Mutating a minibinder against an archaeal UPF0033 domain

A protein surface that mixes exposed nonpolar side chains with charged ones poses a double problem. A binder gains by shielding the nonpolar groups from water, but pays for any charge or backbone polar group that it buries without a partner. The target here, a UPF0033 domain-containing protein from a Euryarchaeota archaeon, offered such a surface.

The target sequence, possibly one domain of the protein: MAAPHSQVLDVLGTYCPVPVIETRRVIRGLSEPLELKLLTDDPETLHDIPALLERTGGKVLSVEDHEPGGWCLTLRLEPQKSA

The starting 71-residue minibinder: SDSIRIYAMAYLTKSGEIILVYILMPEKNRDARFFLFNENTGEFIRLKSPEEYRRYMREIRKELKDIEIIQ

Structure prediction before any mutation:
Amino acid sequence: MAAPHSQVLDVLGTYCPVPVIETRRVIRGLSEPLELKLLTDDPETLHDIPALLERTGGKVLSVEDHEPGGWCLTLRLEPQKSA
Amino acid sequence: SDSIRIYAMAYLTKSGEIILVYILMPEKNRDARFFLFNENTGEFIRLKSPEEYRRYMREIRKELKDIEIIQ
């Protein structure tokens, strides 16, 4: 069963570049734009995600501290499928 | 279930080295294992900890500042 990832992607406890790989998987599955909250405690993700979004047409909307640790990145993701 | 998710990445350094990185992540927990293979030297390394992995990747990323990461 494919669970929707339209709101939150939890990659806490993972390591670079796993957060980027999982975000890319979400992007590849999109048929329309999505706002995604990415939960990470890997500091390299703060660099890697903007780079991914630059290549895939999305953008980082905000970065906030996440309790109990890490960051919550709010992302605008764009589908990659051409019409 | 007890499956393991495998992440496999290939990095091309500006010196022309190809480094393969494997992360084996059990689905039930985040007790990951990290492996590196340098295609140029044939060296295979299992890293002992997440801290060692992060340190090694920081060094590789210095080599990658002038090239894009190849997934």

All complexes were modeled, and all outcomes were predictions drawn from them rather than measurements. Each round mutated the baseline, meaning the best binder so far. The first baseline was the starting design, which could not be placed on the target with confidence.

Round 1 tried Y7Q in the binder's first strand and F34T in its third, and the variant ranked lower than the start. Both mutations traded an aromatic ring for a smaller polar group. Neither design had a reliable binding mode, so no contact could explain the difference.

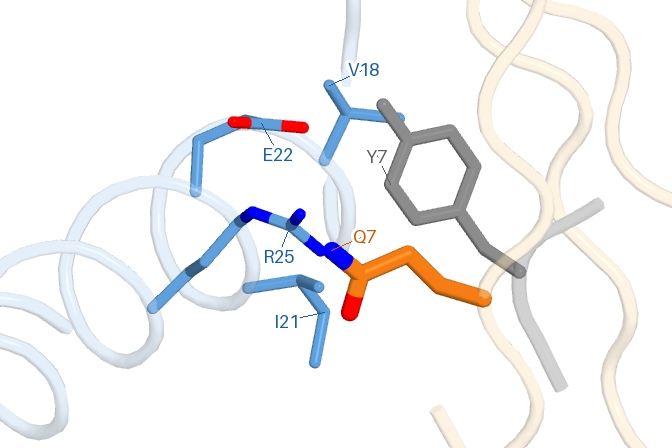
Y7Q near target Val18, Ile21, Glu22 and Arg25, with the old side chain in gray, the new one in orange and target residues in blue. Only one of the repeated predictions is pictured each time, with dashes for its possible hydrogen bonds; the text counts only contacts that most of the models share.

In round 2, I23K in the second strand and A32V in the third gave a poorer predicted binder. Lysine put a charge where a nonpolar side chain had been, but the binder's placement remained too uncertain to identify a cause.

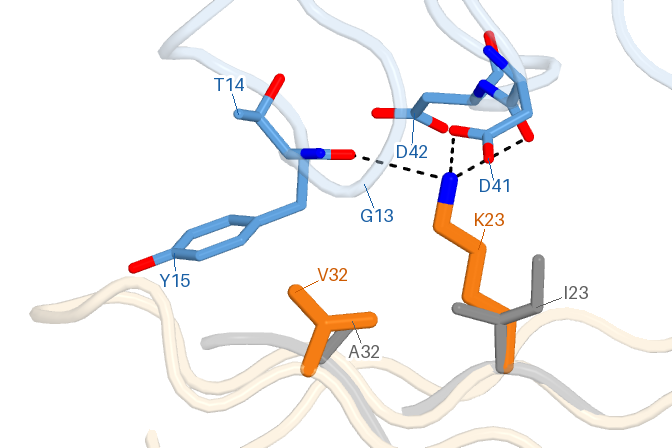
I23K and A32V near target Gly13, Thr14, Tyr15, Asp41 and Asp42, with the old binder superimposed on the new pose.

Round 3 combined M9G, M25R and R30N, one in each of the first three strands, and underperformed in silico. Glycine generally suits strands poorly, though again there was no trustworthy interface to inspect. The start remained the baseline.

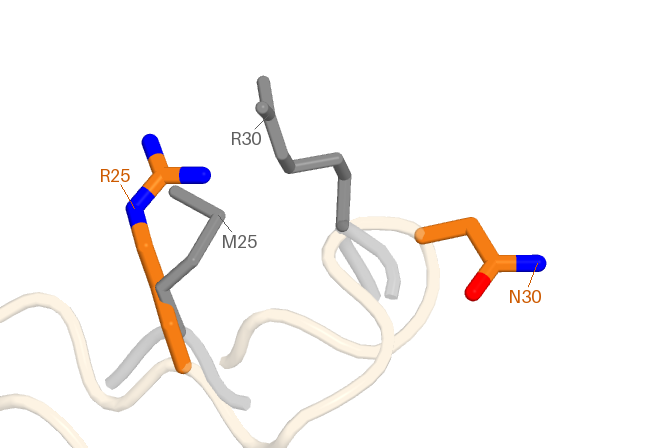
R30N and M25R, with the old binder superimposed on the new pose and no target residue close enough to draw.

Round 4 introduced I23V, F37L and I67A, in the second, third and fifth strands, and ranked far higher. A credible complex now appeared, in which binder Val23 rested against target Pro17, while binder Leu37 and Ala67 made no lasting contact. Valine keeps isoleucine's strand-friendly branching with one carbon fewer, and may have fitted the proline ring better. The other mutations could also have helped by adjusting the fold. All three were carried forward.

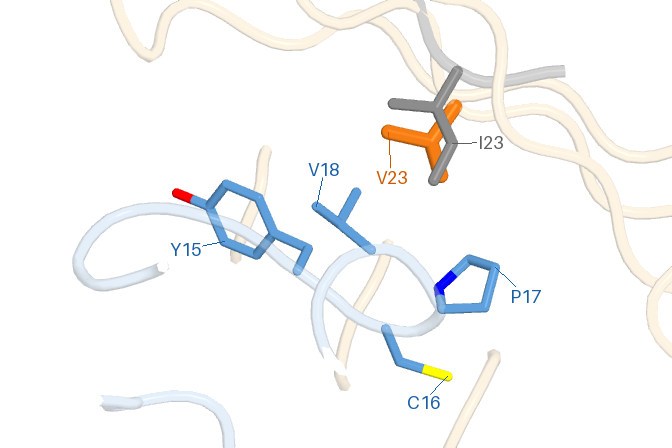
I23V beside target Tyr15, Cys16, Pro17 and Val18.

Y11D in the first strand and R61Q in the helix, tried in round 5, were predicted to destabilize the complex greatly. Binder Tyr11 had only grazed target Cys16 and Pro17, but binder Arg61 had formed salt bridges with target Glu44 and Asp48 and lain against His47. The variant had no dependable pose. Neutral glutamine cannot replace those charge pairs, and aspartate may have been costly near a nonpolar patch.

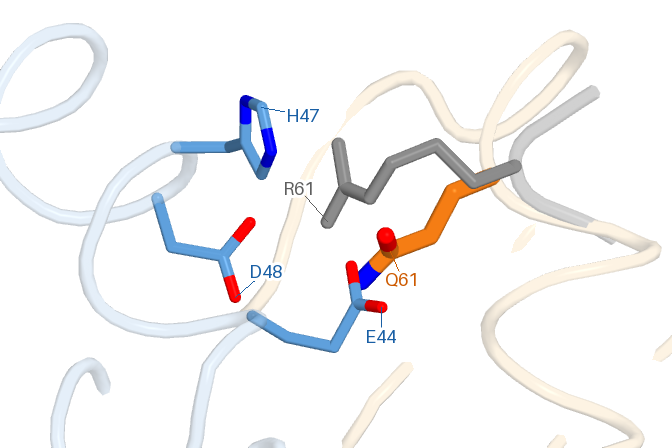
R61Q near target Glu44, His47 and Asp48, with the variant superimposed on the earlier pose.

Round 6 placed R5D and A8S in the first strand, and the design ranked lower. Binder Arg5 had paired with target Glu22, despite the like charge of target Arg25 nearby, and binder Ala8 had brushed target Ile21. The variant sat differently, with its Asp5 bridging to target Arg55 and its Ser8 hydrogen bonding to target Arg24. These new polar contacts apparently did not make up for the arrangement they replaced.

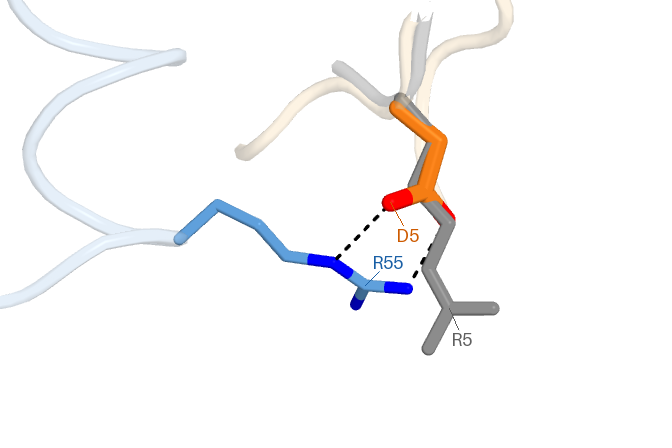
R5D beside target Arg55, with the old binder superimposed on the new pose.

With V23A and F34Y in the strands and R58E in the helix, round 7 produced a much poorer predicted binder. In the baseline, Val23 had met target Pro17, Phe34 had leaned on target Tyr15, and Arg58 had just reached target Glu44. The pose changed, and none of the replacements held a contact. Lost nonpolar bulk, an added hydroxyl or a new acid near target Glu44 could each have contributed.

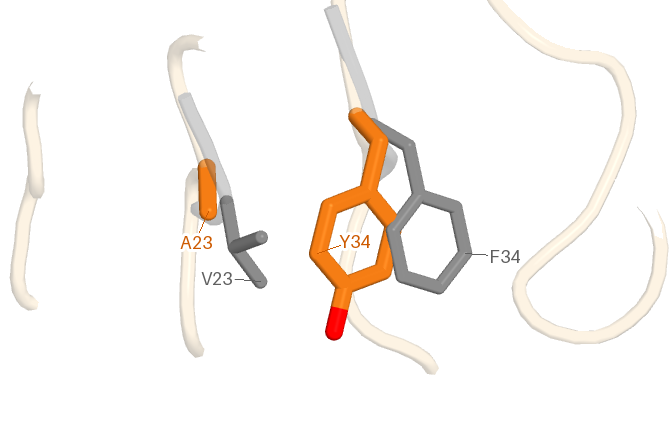
V23A and F34Y, with the old binder superimposed on the new pose and no target residue within drawing range.

Round 8 tested Y7V in the first strand, P50F in the helix and I69W in the fifth strand, which together were expected to reduce affinity sharply. Binder Tyr7 had covered target Pro17, Val18 and Ile21 while touching and hydrogen bonding to Glu22. Binder Pro50 had met target Tyr15, and binder Ile69 had met target Ile21 and Arg24. No convincing complex remained, perhaps because valine lacked tyrosine's reach or because the large new rings crowded the interface.

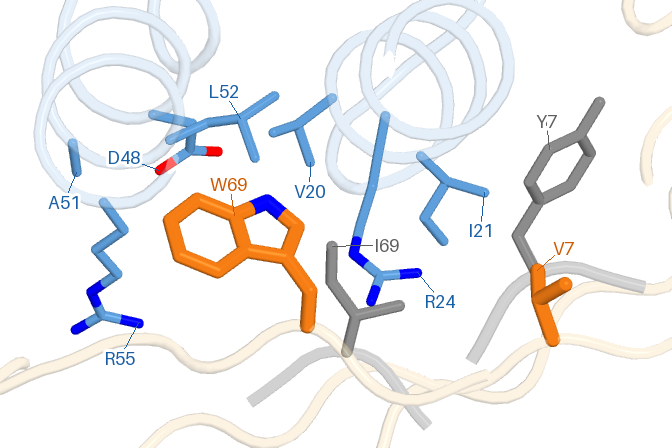
Y7V and I69W with nearby target residues, including Val20, Ile21 and Arg24.

The loop mutations E39K and L47V made up round 9, and the variant outperformed the baseline in silico. Neither position held a target contact before or after, so contacts did not explain the gain. A more positive binder might have suited the target's acidic groups at a distance, or the loops might have settled differently. Both mutations were kept.

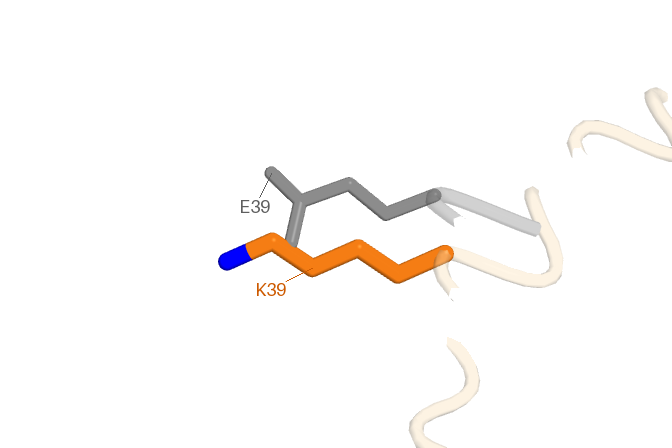
E39K, with no target residue near enough to show.

Round 10 brought R30E and F34W in the third strand and M57K in the helix, and ranked far lower. Binder Arg30 had formed a salt bridge with target Asp10, hydrogen bonded to the backbone of Asp10 and Leu12, and lain along Val11, Gly13 and Thr14. Glutamate reverses the charge and cannot donate those bonds, a plausible reason why the pose became uncertain. However, enlarging binder Phe34 against target Tyr15, or charging binder Met57 at the edge of target Cys16 and Glu44, may also have mattered.

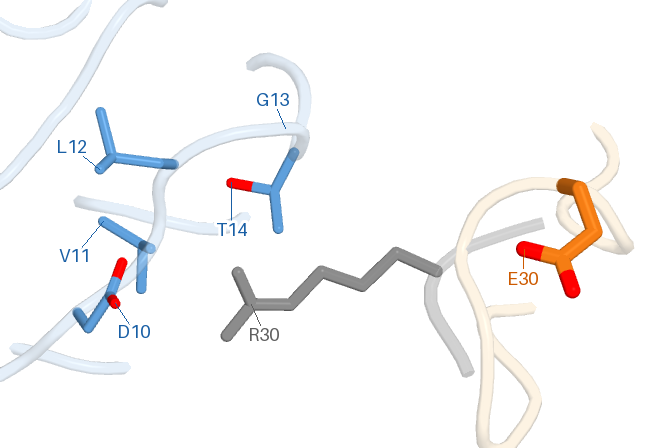
R30E beside target Asp10 through Thr14, with the variant superimposed on the earlier pose.

In round 11, Y11F in the first strand and P26R in the second were predicted to stabilize the complex. Binder Phe11 skimmed target Cys16 as tyrosine had, and position 26 made no persistent contact in either form. Elsewhere, binder Met25 gained packing against target Val18, and binder Met57 against target Glu44. Removing a proline may have let the strand present its neighboring methionine better, although neither mutation was tested alone. Both joined the baseline.

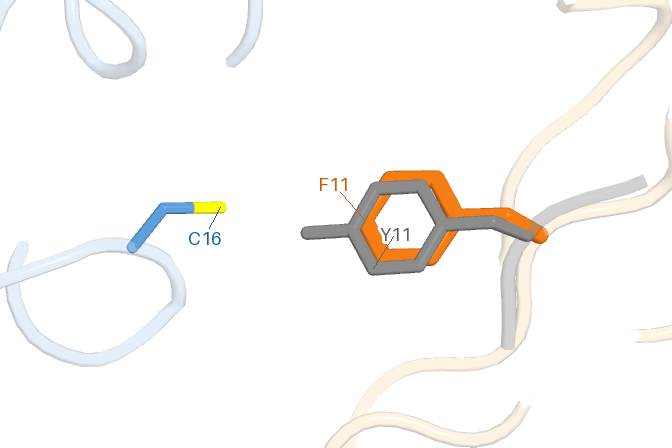
Y11F beside target Cys16.

Round 12 paired Y7K in the first strand with Y53D in the helix and underperformed badly in silico. Binder Tyr53 had packed against target Tyr15 and hydrogen bonded to the backbone of Cys16, much as binder Tyr7 combined nonpolar packing with a bond to target Glu22. The variant could not be placed reliably. Lysine could in principle pair with that glutamate, but charge seemed a poor substitute for the two rings.

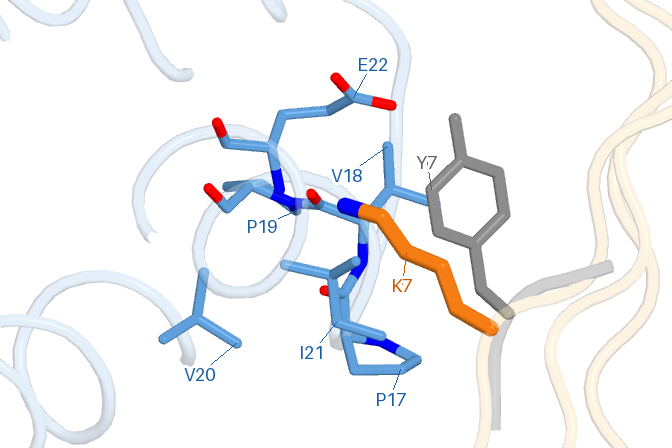
Y7K near target Pro17 through Glu22, with the variant superimposed on the earlier pose.

Round 13 made S3P in a loop, F44L in the fourth strand and E63N in the helix, yielding a much poorer predicted binder. None of these positions engaged the target steadily in either design, and binder Val23 even gained a contact with target Val18. The interface offered no explanation, so the cost may have lain within the binder's fold.

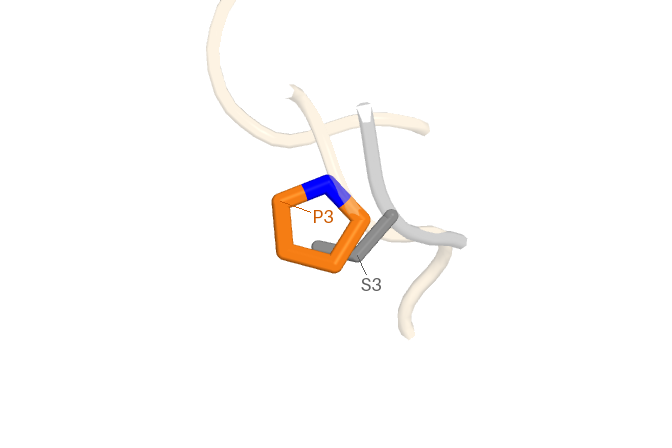
S3P, with no target residue close enough to draw.

Round 14 combined L36I in the third strand with F44L and E63N, and ranked lower. The mutated positions again lacked stable target contacts, but binder Val23 shifted from target Pro17 to Val18. This suggested that residues outside the interface could alter its fit. The mutations shared with round 13 came under suspicion, though neither was isolated.

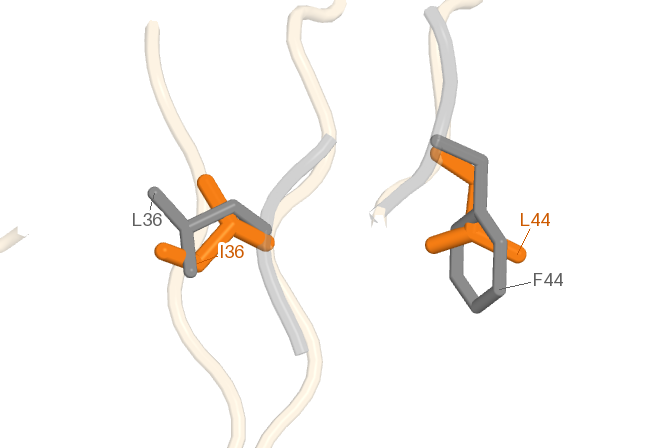
L36I and F44L, with no target residue within drawing range.

Y7S in the first strand, with M57R and R61N in the helix, was expected to reduce affinity greatly in round 15. The baseline had used Tyr7 to cover the patch around target Pro17, Met57 to pack against target Glu44, and Arg61 to pair with target Glu44 and Asp48. The variant lacked a well-defined pose. Serine retained a hydroxyl without the ring, and the new arginine evidently could not offset the combined losses.

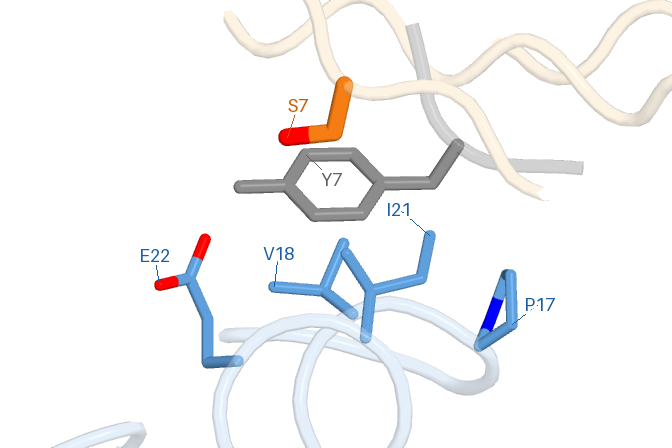
Y7S near target Pro17, Val18, Ile21 and Glu22.

Round 16 tried N29T in a loop and A32S in the third strand, giving a better predicted binder. Position 29 still held no target contact, while binder Ser32 lightly touched target Tyr15, which alanine had not. So faint a contact hardly explained the gain. Both mutations lay close to binder Arg30 in sequence and might have steadied that segment. They were carried forward.

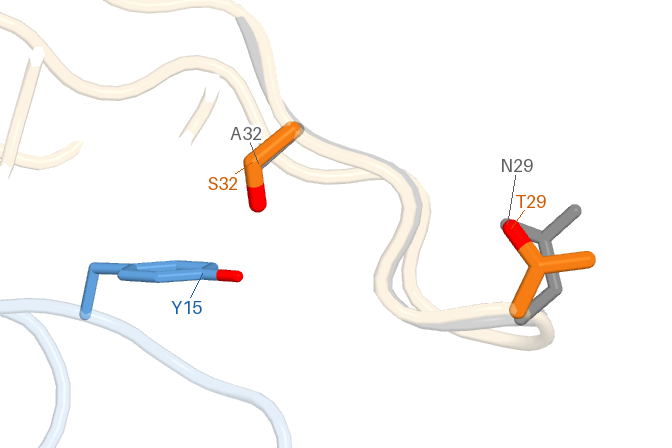
A32S and N29T, shown with target Tyr15.

Round 17 put Y7I and V23A in the first two strands, and the variant ranked far lower. Binder Tyr7 and Val23 had both pressed against target Pro17, and without them the binding mode became uncertain. The replacements were nonpolar, which suggested that this patch also called for the shape of the original side chains, and perhaps the tyrosine's bond to target Glu22.

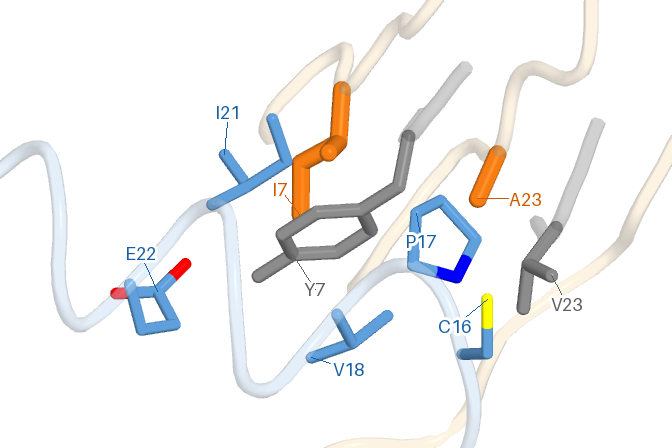
Y7I and V23A near target Cys16, Pro17, Val18, Ile21 and Glu22.

The best design overall was the baseline from round 16, carrying Y11F, I23V, P26R, N29T, A32S, F37L, E39K, L47V and I67A. It ranked far higher than the start, and its interface was predicted with confidence.

Its sequence: SDSIRIYAMAFLTKSGEIILVYVLMREKTRDSRFFLLNKNTGEFIRVKSPEEYRRYMREIRKELKDAEIIQ

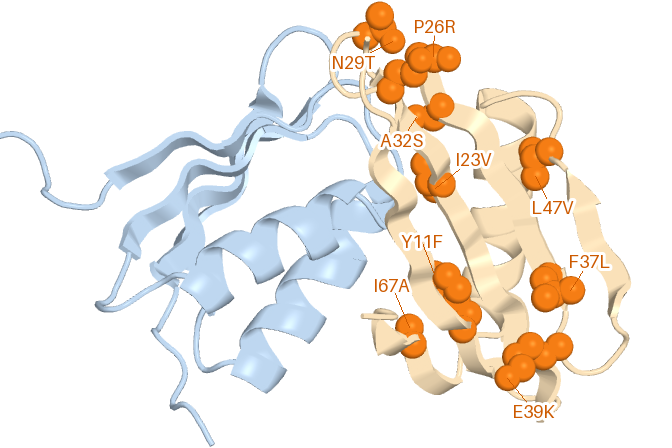
The whole final complex, with the target in pale blue, the binder in pale orange and side chains that differ from the start as orange spheres.

The predictions favored a binder that covered the target's nonpolar patch with closely fitting side chains. Binder Tyr7, Met9 and Val23 gathered around target Pro17, with the tyrosine also spanning Val18 and Ile21 and bonding to Glu22. Binder Met25 covered target Thr14 and Val18, and binder Ile69 covered target Val20, Ile21 and Arg24. Target Tyr15 was cradled by binder Phe34, Pro50, Tyr53 and Arg54, with Tyr53 also bonding to the target backbone. Around this patch, the models favored arginines facing the target's acids: binder Arg5 at Glu22, binder Arg30 at Asp10 and the adjacent backbone, and binder Arg61 at Glu44 and Asp48, beside the packing of binder Met57.

The predictions argued against replacing the binder's tyrosines at 7 and 53, neutralizing or reversing those three arginines, shrinking or charging its Val23, and altering its Phe34, although every such change was tested alongside others. The designs they preferred kept those rings and charges, and differed mainly through modest changes in size at the interface and mutations outside it.